Designing a minibinder against a bacterial TIGR02265 family protein

The site on this TIGR02265 family protein mixes aromatic and aliphatic side chains with polar and charged ones. A binder must cover greasy surface without leaving polar groups cut off from water and unpaired. All structures and outcomes here come from computation rather than measurement.

The target sequence is: MNVKGTALAVLPIFIESKFGKEGLNKWLESLNTEAVALYQEANTIKLNQWYPLKESYLEPTAALCELFYDNDPKGAWEVGRFSADYALKGVYKAFVKMTSVSFFIKRASLLMTTYYQPSTMELKSSTYSQAVLHMTEFPEAHHLIESRIGGWIQRSLEIHGCKEVAVETTKSLADDDPHTEFILSWK

The starting binder, 66 residues forming two helices joined by a loop, is: MSKKKKKIKKEFDKAAEEHFDYLFKNMEKGLSGELPIDVDSKKVVKFLKKAQKMLARLIKLKKALQ

Co-folded model of the target and the binder:
Amino acid sequence: MNVKGTALAVLPIFIESKFGKEGLNKWLESLNTEAVALYQEANTIKLNQWYPLKESYLEPTAALCELFYDNDPKGAWEVGRFSADYALKGVYKAFVKMTSVSFFIKRASLLMTTYYQPSTMELKSSTYSQAVLHMTEFPEAHHLIESRIGGWIQRSLEIHGCKEVAVETTKSLADDDPHTEFILSWK
Amino acid sequence: MSKKKKKIKKEFDKAAEEHFDYLFKNMEKGLSGELPIDVDSKKVVKFLKKAQKMLARLIKLKKALQ
């Protein structure tokens, strides 16, 4: 599978923001040679280019979880939350707040296919306080990727103005389920 | 809802879809709200001007639904 450079570029920004320059250097030292070459310089990653998911994204994410989060997938969740804050500023935030929650969730589920290839995300149901998303195609599914998607969804709904946002993964392609199921709820 | 408000709602939804597509297509190009702004970048200026115009349209339509 491939991932868009836009999703990669946020990783060093997140790490430096949370753990300082020393944390960033520690993470860079933990990476394989291909990933170091990608992340060493701020302008190396081309935002519109596709990169190998495993080597460029999954392994570097696992490394940050190991270094700073005791191997807990919540490290990827926090990257997802930070990524939403980073992406949904200025005119993006103003637009999101102008739309209904159901409109935003439906359109944002389609957005996933612009970051992961091949991938498919479907809005299965939506109410005033809950939504169900299915990830039905993701050949290299992994709990860290699902955690990052969950964190992005949670923060994006908070930015929209939803309160007490919860995102629960109840089925997972990484656990050999037929799809990954995210249950979104808010007040 | 009145026939007039139903028409405005449909127009709002279409404008919102067009605005979403424009914003998030340009996100791939790194034109998010956190870009280091090159003040001489014609691409950044063009994006922001069009995004602001589309948002103003949505605000006007939303007010008409109230």
């Amino acid at each position: 599978m491939n991932v868009k450079g836009t999703a990669l570029a946020v990783l060093p920004i997140f790490i430096e923001s949370k753990f300082g320059k020393e944390g960033l250097n520690k993470w860079l030292e933990s990476l394989n040679t291909e990933a170091v070459a990608l992340y060493q310089e701020a302008n190396t990653i081309k935002l519109n280019q596709w990169y190998p998911l495993k080597e460029s994204y999954l392994e570097p994410t696992a490394a940050l979880c190991e270094l700073f989060y005791d191997n807990d997938p919540k490290g990827a969740w926090e990257v997802g939350r930070f990524s939403a804050d980073y992406a949904l500023k200025g005119v993006y935030k103003a637009f999101v707040k102008m739309t209904s929650v159901s409109f935003f969730i439906k359109r944002a589920s389609l957005l996933m296919t612009t970051y992961y290839q091949p991938s498919t995300m479907e809005l299965k149901s939506s109410t005033y306080s809950q939504a169900v998303l299915h990830m039905t195609e993701f050949p290299e599914a992994h709990h860290l990727i699902e955690s990052r998607i969950g964190g992005w969804i949670q923060r994006s709904l908070e930015i929209h103005g939803c309160k007490e946002v919860a995102v629960e993964t109840t089925k997972s392609l990484a656990d050999d389920d037929p799809h990954t199921e995210f249950i979104l709820s808010w007040k | 809802m009145s026939k007039k408000k139903k028409k405005i709602k449909k127009e709002f939804d279409k404008a919102a879809e067009e605005h979403f597509d424009y914003l998030f297509k340009n996100m791939e190009k790194g034109l998010s709200g956190e870009l280091p702004i090159d003040v001489d970048s014609k691409k950044v200026v063009k994006f922001l001007k069009k995004a602001q115009k589309m948002l103003a349209r949505l605000i006007k339509l939303k007010k008409a639904l109230q």

Each mutant is made from, and compared with, the baseline, the best design so far. Residues belong to the binder unless marked as the target's.

What happens to binding with F20→I + L23→F? In the first helix, F20 rests against target F95, F103 and R107, and L23 against target Y92 and F95. Predicted binding weakens, and the baseline stays. No reliable placement emerges, so we can only infer that reshaping these neighbours spoils their fit among the target's rings.

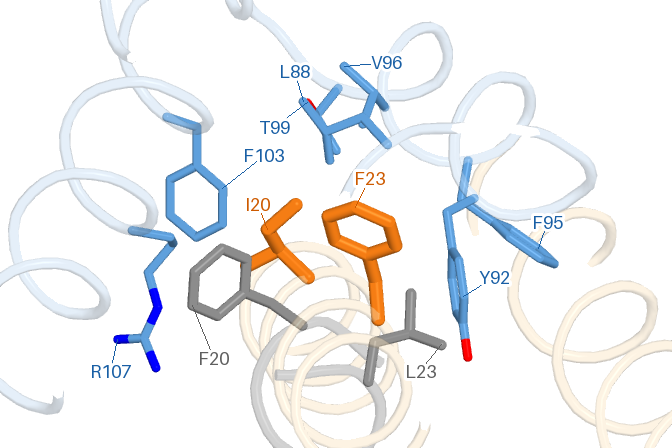
F20→I + L23→F near target Y92, F95 and F103, with old side chains gray, new ones orange and target residues blue. These views use one predicted model apiece and draw its polar contacts as dashes; the text follows the consensus of the predictions, so the two can differ.

How does G30→V fare, late in the first helix where glycine only grazes target L47? Predicted binding is impaired, so glycine stays. The complex cannot be modelled with confidence; perhaps there is no room for a branched side chain.

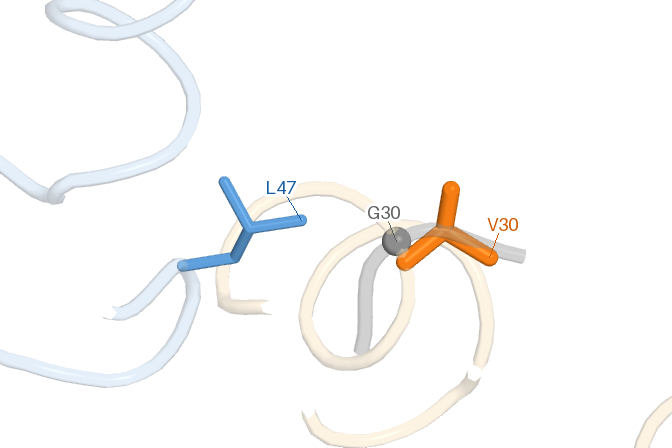
G30→V beside target L47, with the mutant overlaid on the earlier pose.

Does the binder bind better with E28→D + L34 in place of E34, that is, E28→D + E34→L? E28, in the first helix, pairs with target K4 and touches target T114; E34, in the loop, touches target Y86 and pairs with target K89. Yes, predicted binding improves, and both replacements enter the baseline. D28 meets target L47 and N48, L34 lies against target Y86, and L31 and L35 gain packing. Nonpolar contact around the loop may outweigh the lost salt bridges.

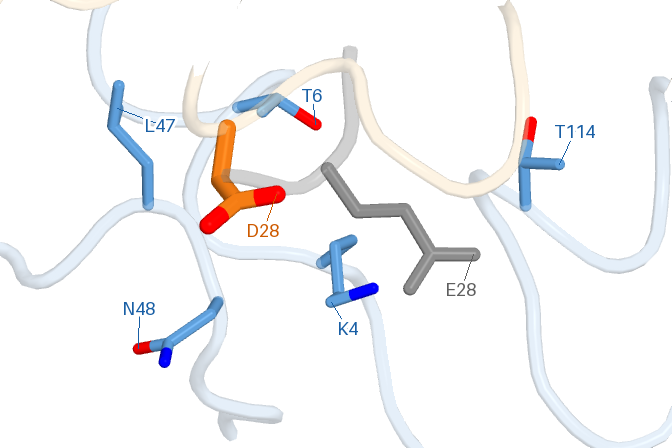
E28→D among target K4, L47, N48 and T114.

Does L23→F + F47→S make a better binder? L23 touches target Y92 and F95, and F47 reaches target Y92 from the second helix. No, the prediction is far worse, and both are dropped. The binder's position becomes uncertain. Crowding at position 23, loss of the ring at 47, or both could be responsible.

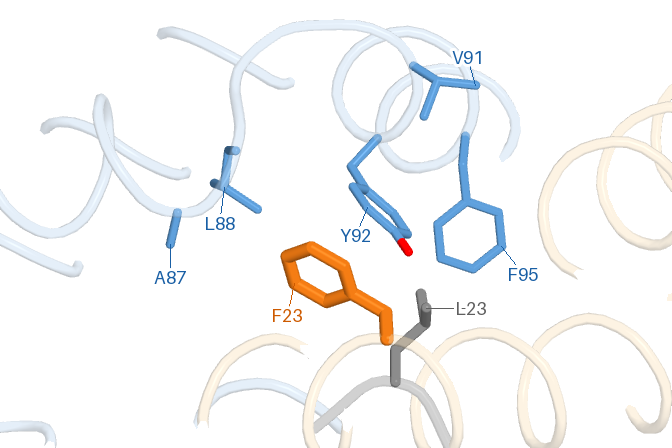
L23→F near target V91, Y92 and F95.

Does A16→R + K62→F tighten or loosen the modelled complex? A16, in the first helix, touches target F103; K62, in the second, touches target M98. It loosens greatly, and the baseline stands. No dependable arrangement is found. Arginine may be too large for alanine's place, though phenylalanine could share the blame.

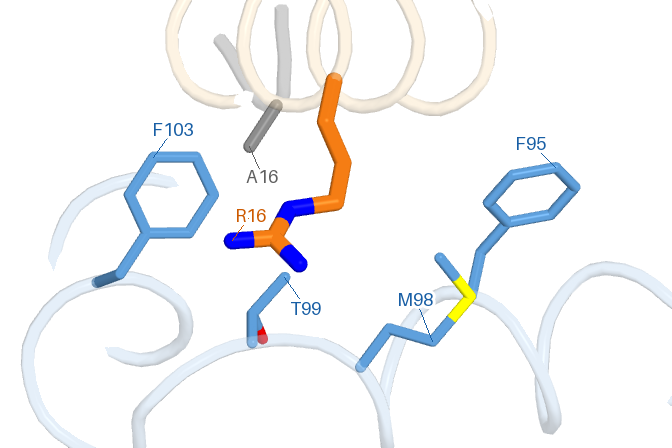
A16→R near target M98, T99 and F103.

Would you agree that E17→D + H19→G beats the baseline? These first-helix residues touch target F103 and F95, respectively. It does, by a large predicted margin, and becomes the baseline. D17 keeps target F103 and takes over from D21 in pairing with target R107. G19 hardly reaches target F95, while F12 gains target M98 and F20 shifts onto target V96 and T99. Removing histidine may let the helix settle differently, but the two effects cannot be separated.

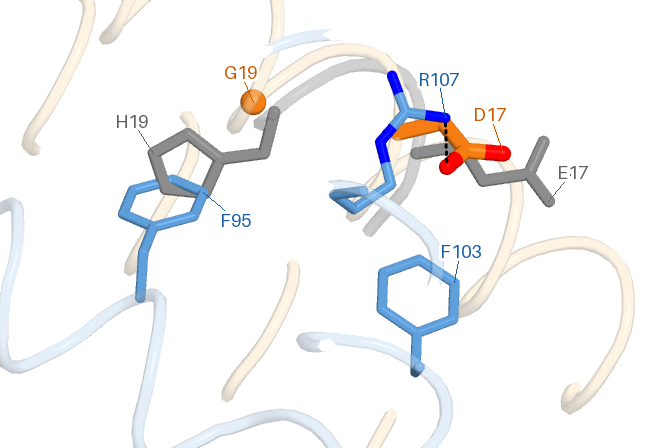
E17→D + H19→G beside target F95, F103 and R107.

What happens if we choose A16→R + L55→F? A16 touches target F103, and L55, in the second helix, touches target A94 and F95. Predicted binding becomes much weaker, and neither is kept. R16 adds target T99 and F55 adds target M98, so the contacts do not explain the decline. Both mutants carrying R16 fare badly, which casts suspicion on it without isolating it.

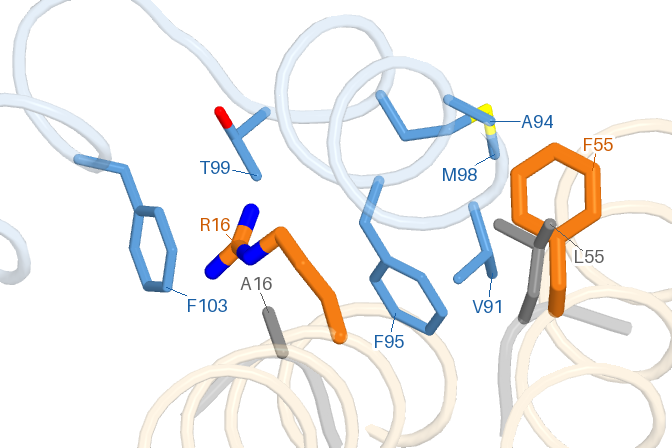
A16→R + L55→F near target A94, F95, M98, T99 and F103.

How would you characterise F24→D, which removes a first-helix ring lying against target L88, Y92 and L111? Predicted binding improves, giving a new baseline. D24 hydrogen-bonds to target Y92, forms a salt bridge with target R107 and still touches target L111. Nearby, F20 gains target Y92 and F95, and D21 pairs with target R107 again. The carboxylate probably suits this spot because it finds polar partners while F20 covers the rings.

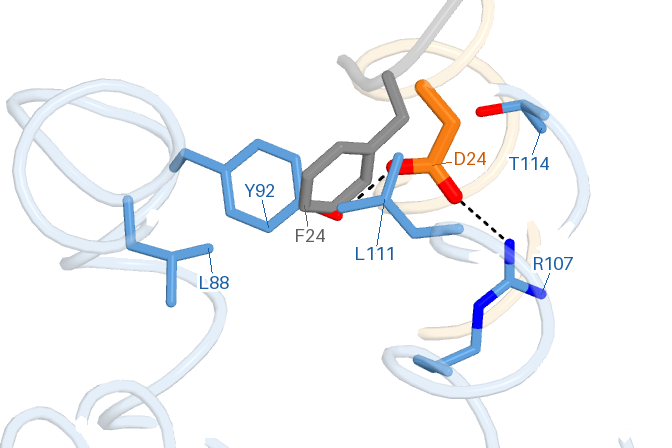
F24→D among target L88, Y92, R107 and L111.

Is binding better with L34→E + K42→P? L34 lies against target Y86 and K89; K42, in the second helix, has no lasting target contact. No, it is predicted to be worse, and the baseline stays. E34 only brushes target Y86, P42 finds no steady partner, and L35 and I37 lose target L47. Either the charge or a helix-disrupting proline could unsettle the loop.

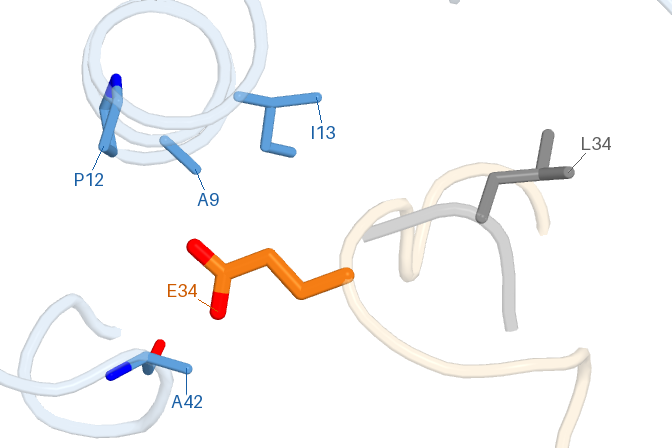
L34→E with target A9, P12, I13 and A42, the old binder overlaid on the new pose.

Does Y22→H + L34→E make a better binder? Y22, in the first helix, has no regular target partner, while L34 touches target Y86 and K89. No, the model rates it worse, so it is set aside. H22 stays unengaged, E34 touches target Y86 and A87, and L31 loses target Y86. Two setbacks sharing E34 suggest that leucine suits this position better.

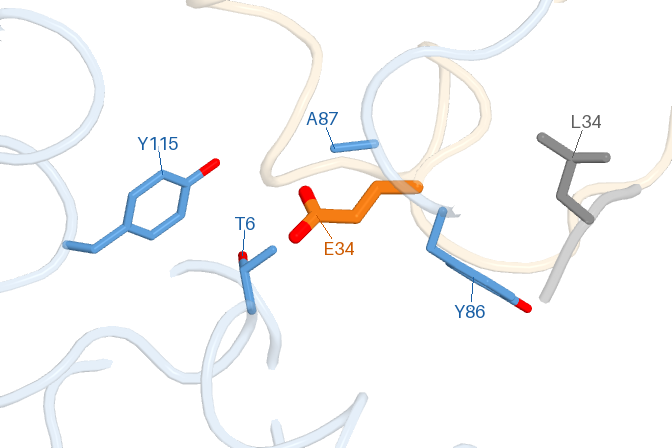
L34→E with target Y86 and A87, the old binder overlaid on the new pose.

Does F20→D tighten or loosen the computed complex? F20 nestles among target Y92, F95, V96, T99, F103 and R107. It loosens sharply, so F20 stays. No trustworthy placement remains. Even with target R107 nearby, a small charged group probably cannot replace a ring in this largely hydrophobic pocket.

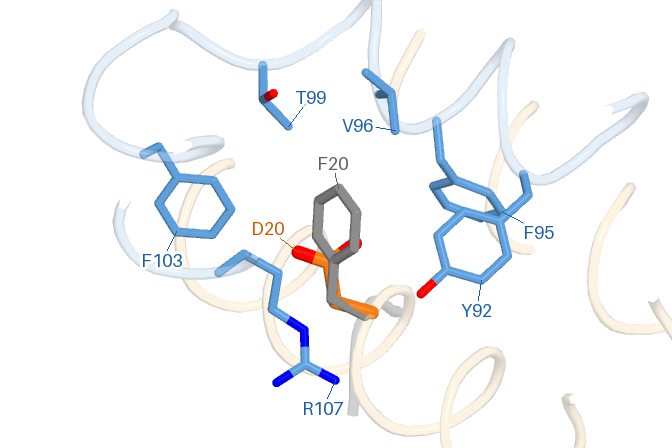
F20→D among target Y92, F95, V96, F103 and R107.

Is it fair to claim that D17→E + P36→L improves on the baseline? D17 engages target F103 and R107, and P36, in the loop, touches target I13 and A42. No, predicted binding is far worse, and both are discarded. E17 keeps the same partners, whereas L36 loses steady contact and D28 turns from target L47 and N48 to target K4. Proline may hold the loop in shape, although it is not tested alone.

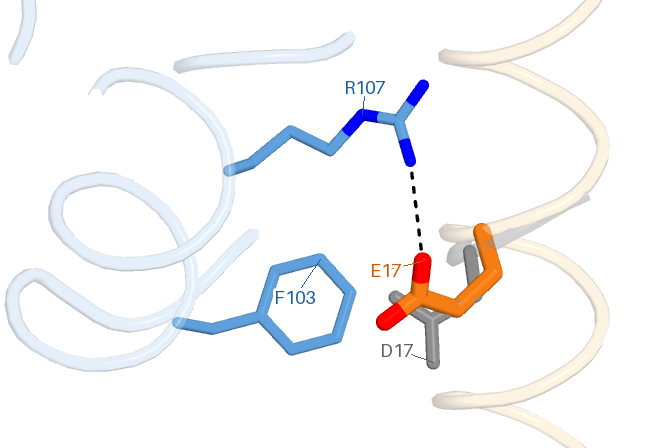
D17→E beside target F103 and R107.

What happens with Q52→K, at a second-helix position lacking stable target contact? Predicted binding is roughly unchanged, and Q52 stays. Lysine finds no steady partner either, which probably explains why its charge matters little.

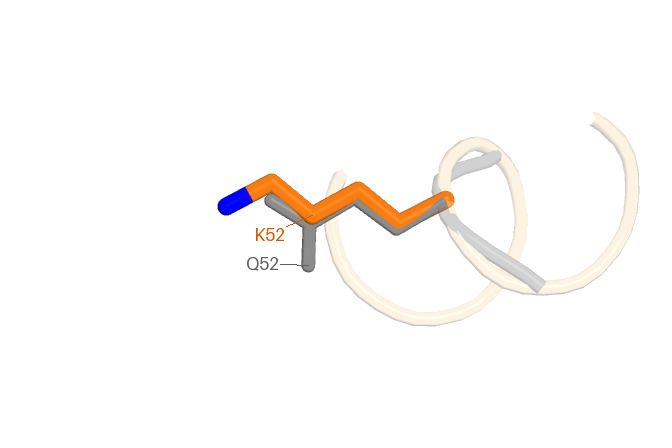
Q52→K, with no target residue close enough to draw.

What is the outcome of L55→I + K62→S? L55 touches target A94 and F95, and K62 touches target M98. Predicted binding is severely impaired, and the baseline holds. I55 trades target A94 for target M98, which both S62 and F12 lose. Altered branching at 55 or the shorter reach at 62 may disturb this end of the interface.

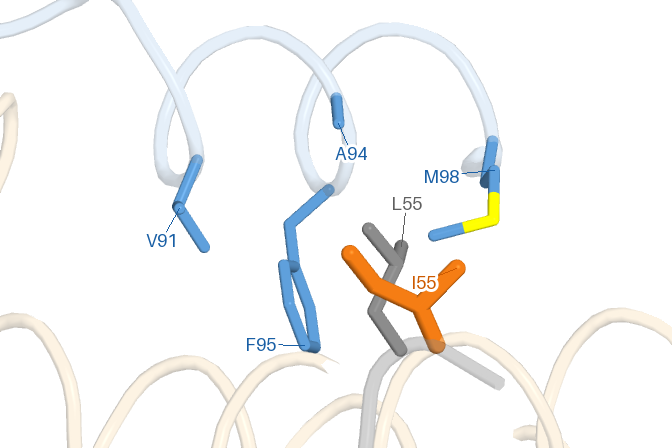
L55→I near target A94, F95 and M98.

Does the binder do better with K46→A, where the second-helix lysine has no persistent target contact? No, predicted binding is about the same, and K46 stays. Alanine is equally unengaged, suggesting that this side chain contributes little.

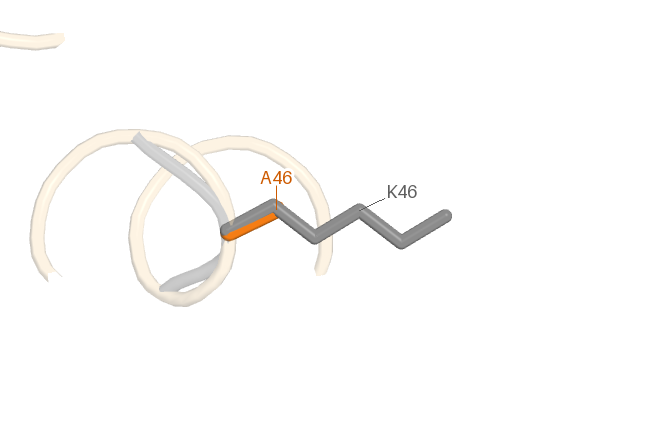
K46→A, with no target residue within drawing range.

The best design carries E17→D + H19→G + F24→D + E28→D + E34→L. Its interface is modelled with confidence, and it is predicted to bind far better than the start.

Its sequence is: MSKKKKKIKKEFDKAADEGFDYLDKNMDKGLSGLLPIDVDSKKVVKFLKKAQKMLARLIKLKKALQ

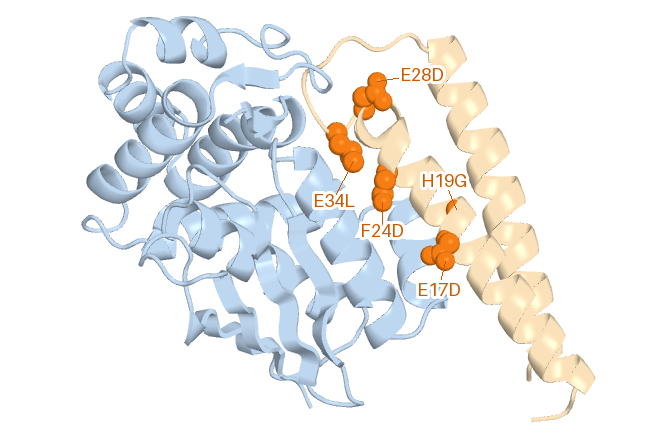
The final complex, with the target pale blue, the binder pale orange and replaced side chains as orange spheres.

The predictions favor a hydrophobic centre with an acidic edge. Keep aromatic F20 and aliphatic L23 against target Y92 and F95, with aspartates at 17, 21 and 24 facing target R107. Around the loop, they favor D28 beside target L47 and N48, leucine at 34 against target Y86, and proline at 36. Small residues at 16 and 19 accompany the best result, as do F47, L55 and long-chained K62 along target V91 to M98, although the evidence for these and the loop comes from paired replacements.

The predictions argue against aspartate at 20 and valine at 30 and, less directly, against extra bulk at 16 or 23 and glutamate at 34. The same phenylalanine-to-aspartate replacement helps at 24 and harms at 20 in the model, so place charge where it can find partners without giving up the central packing.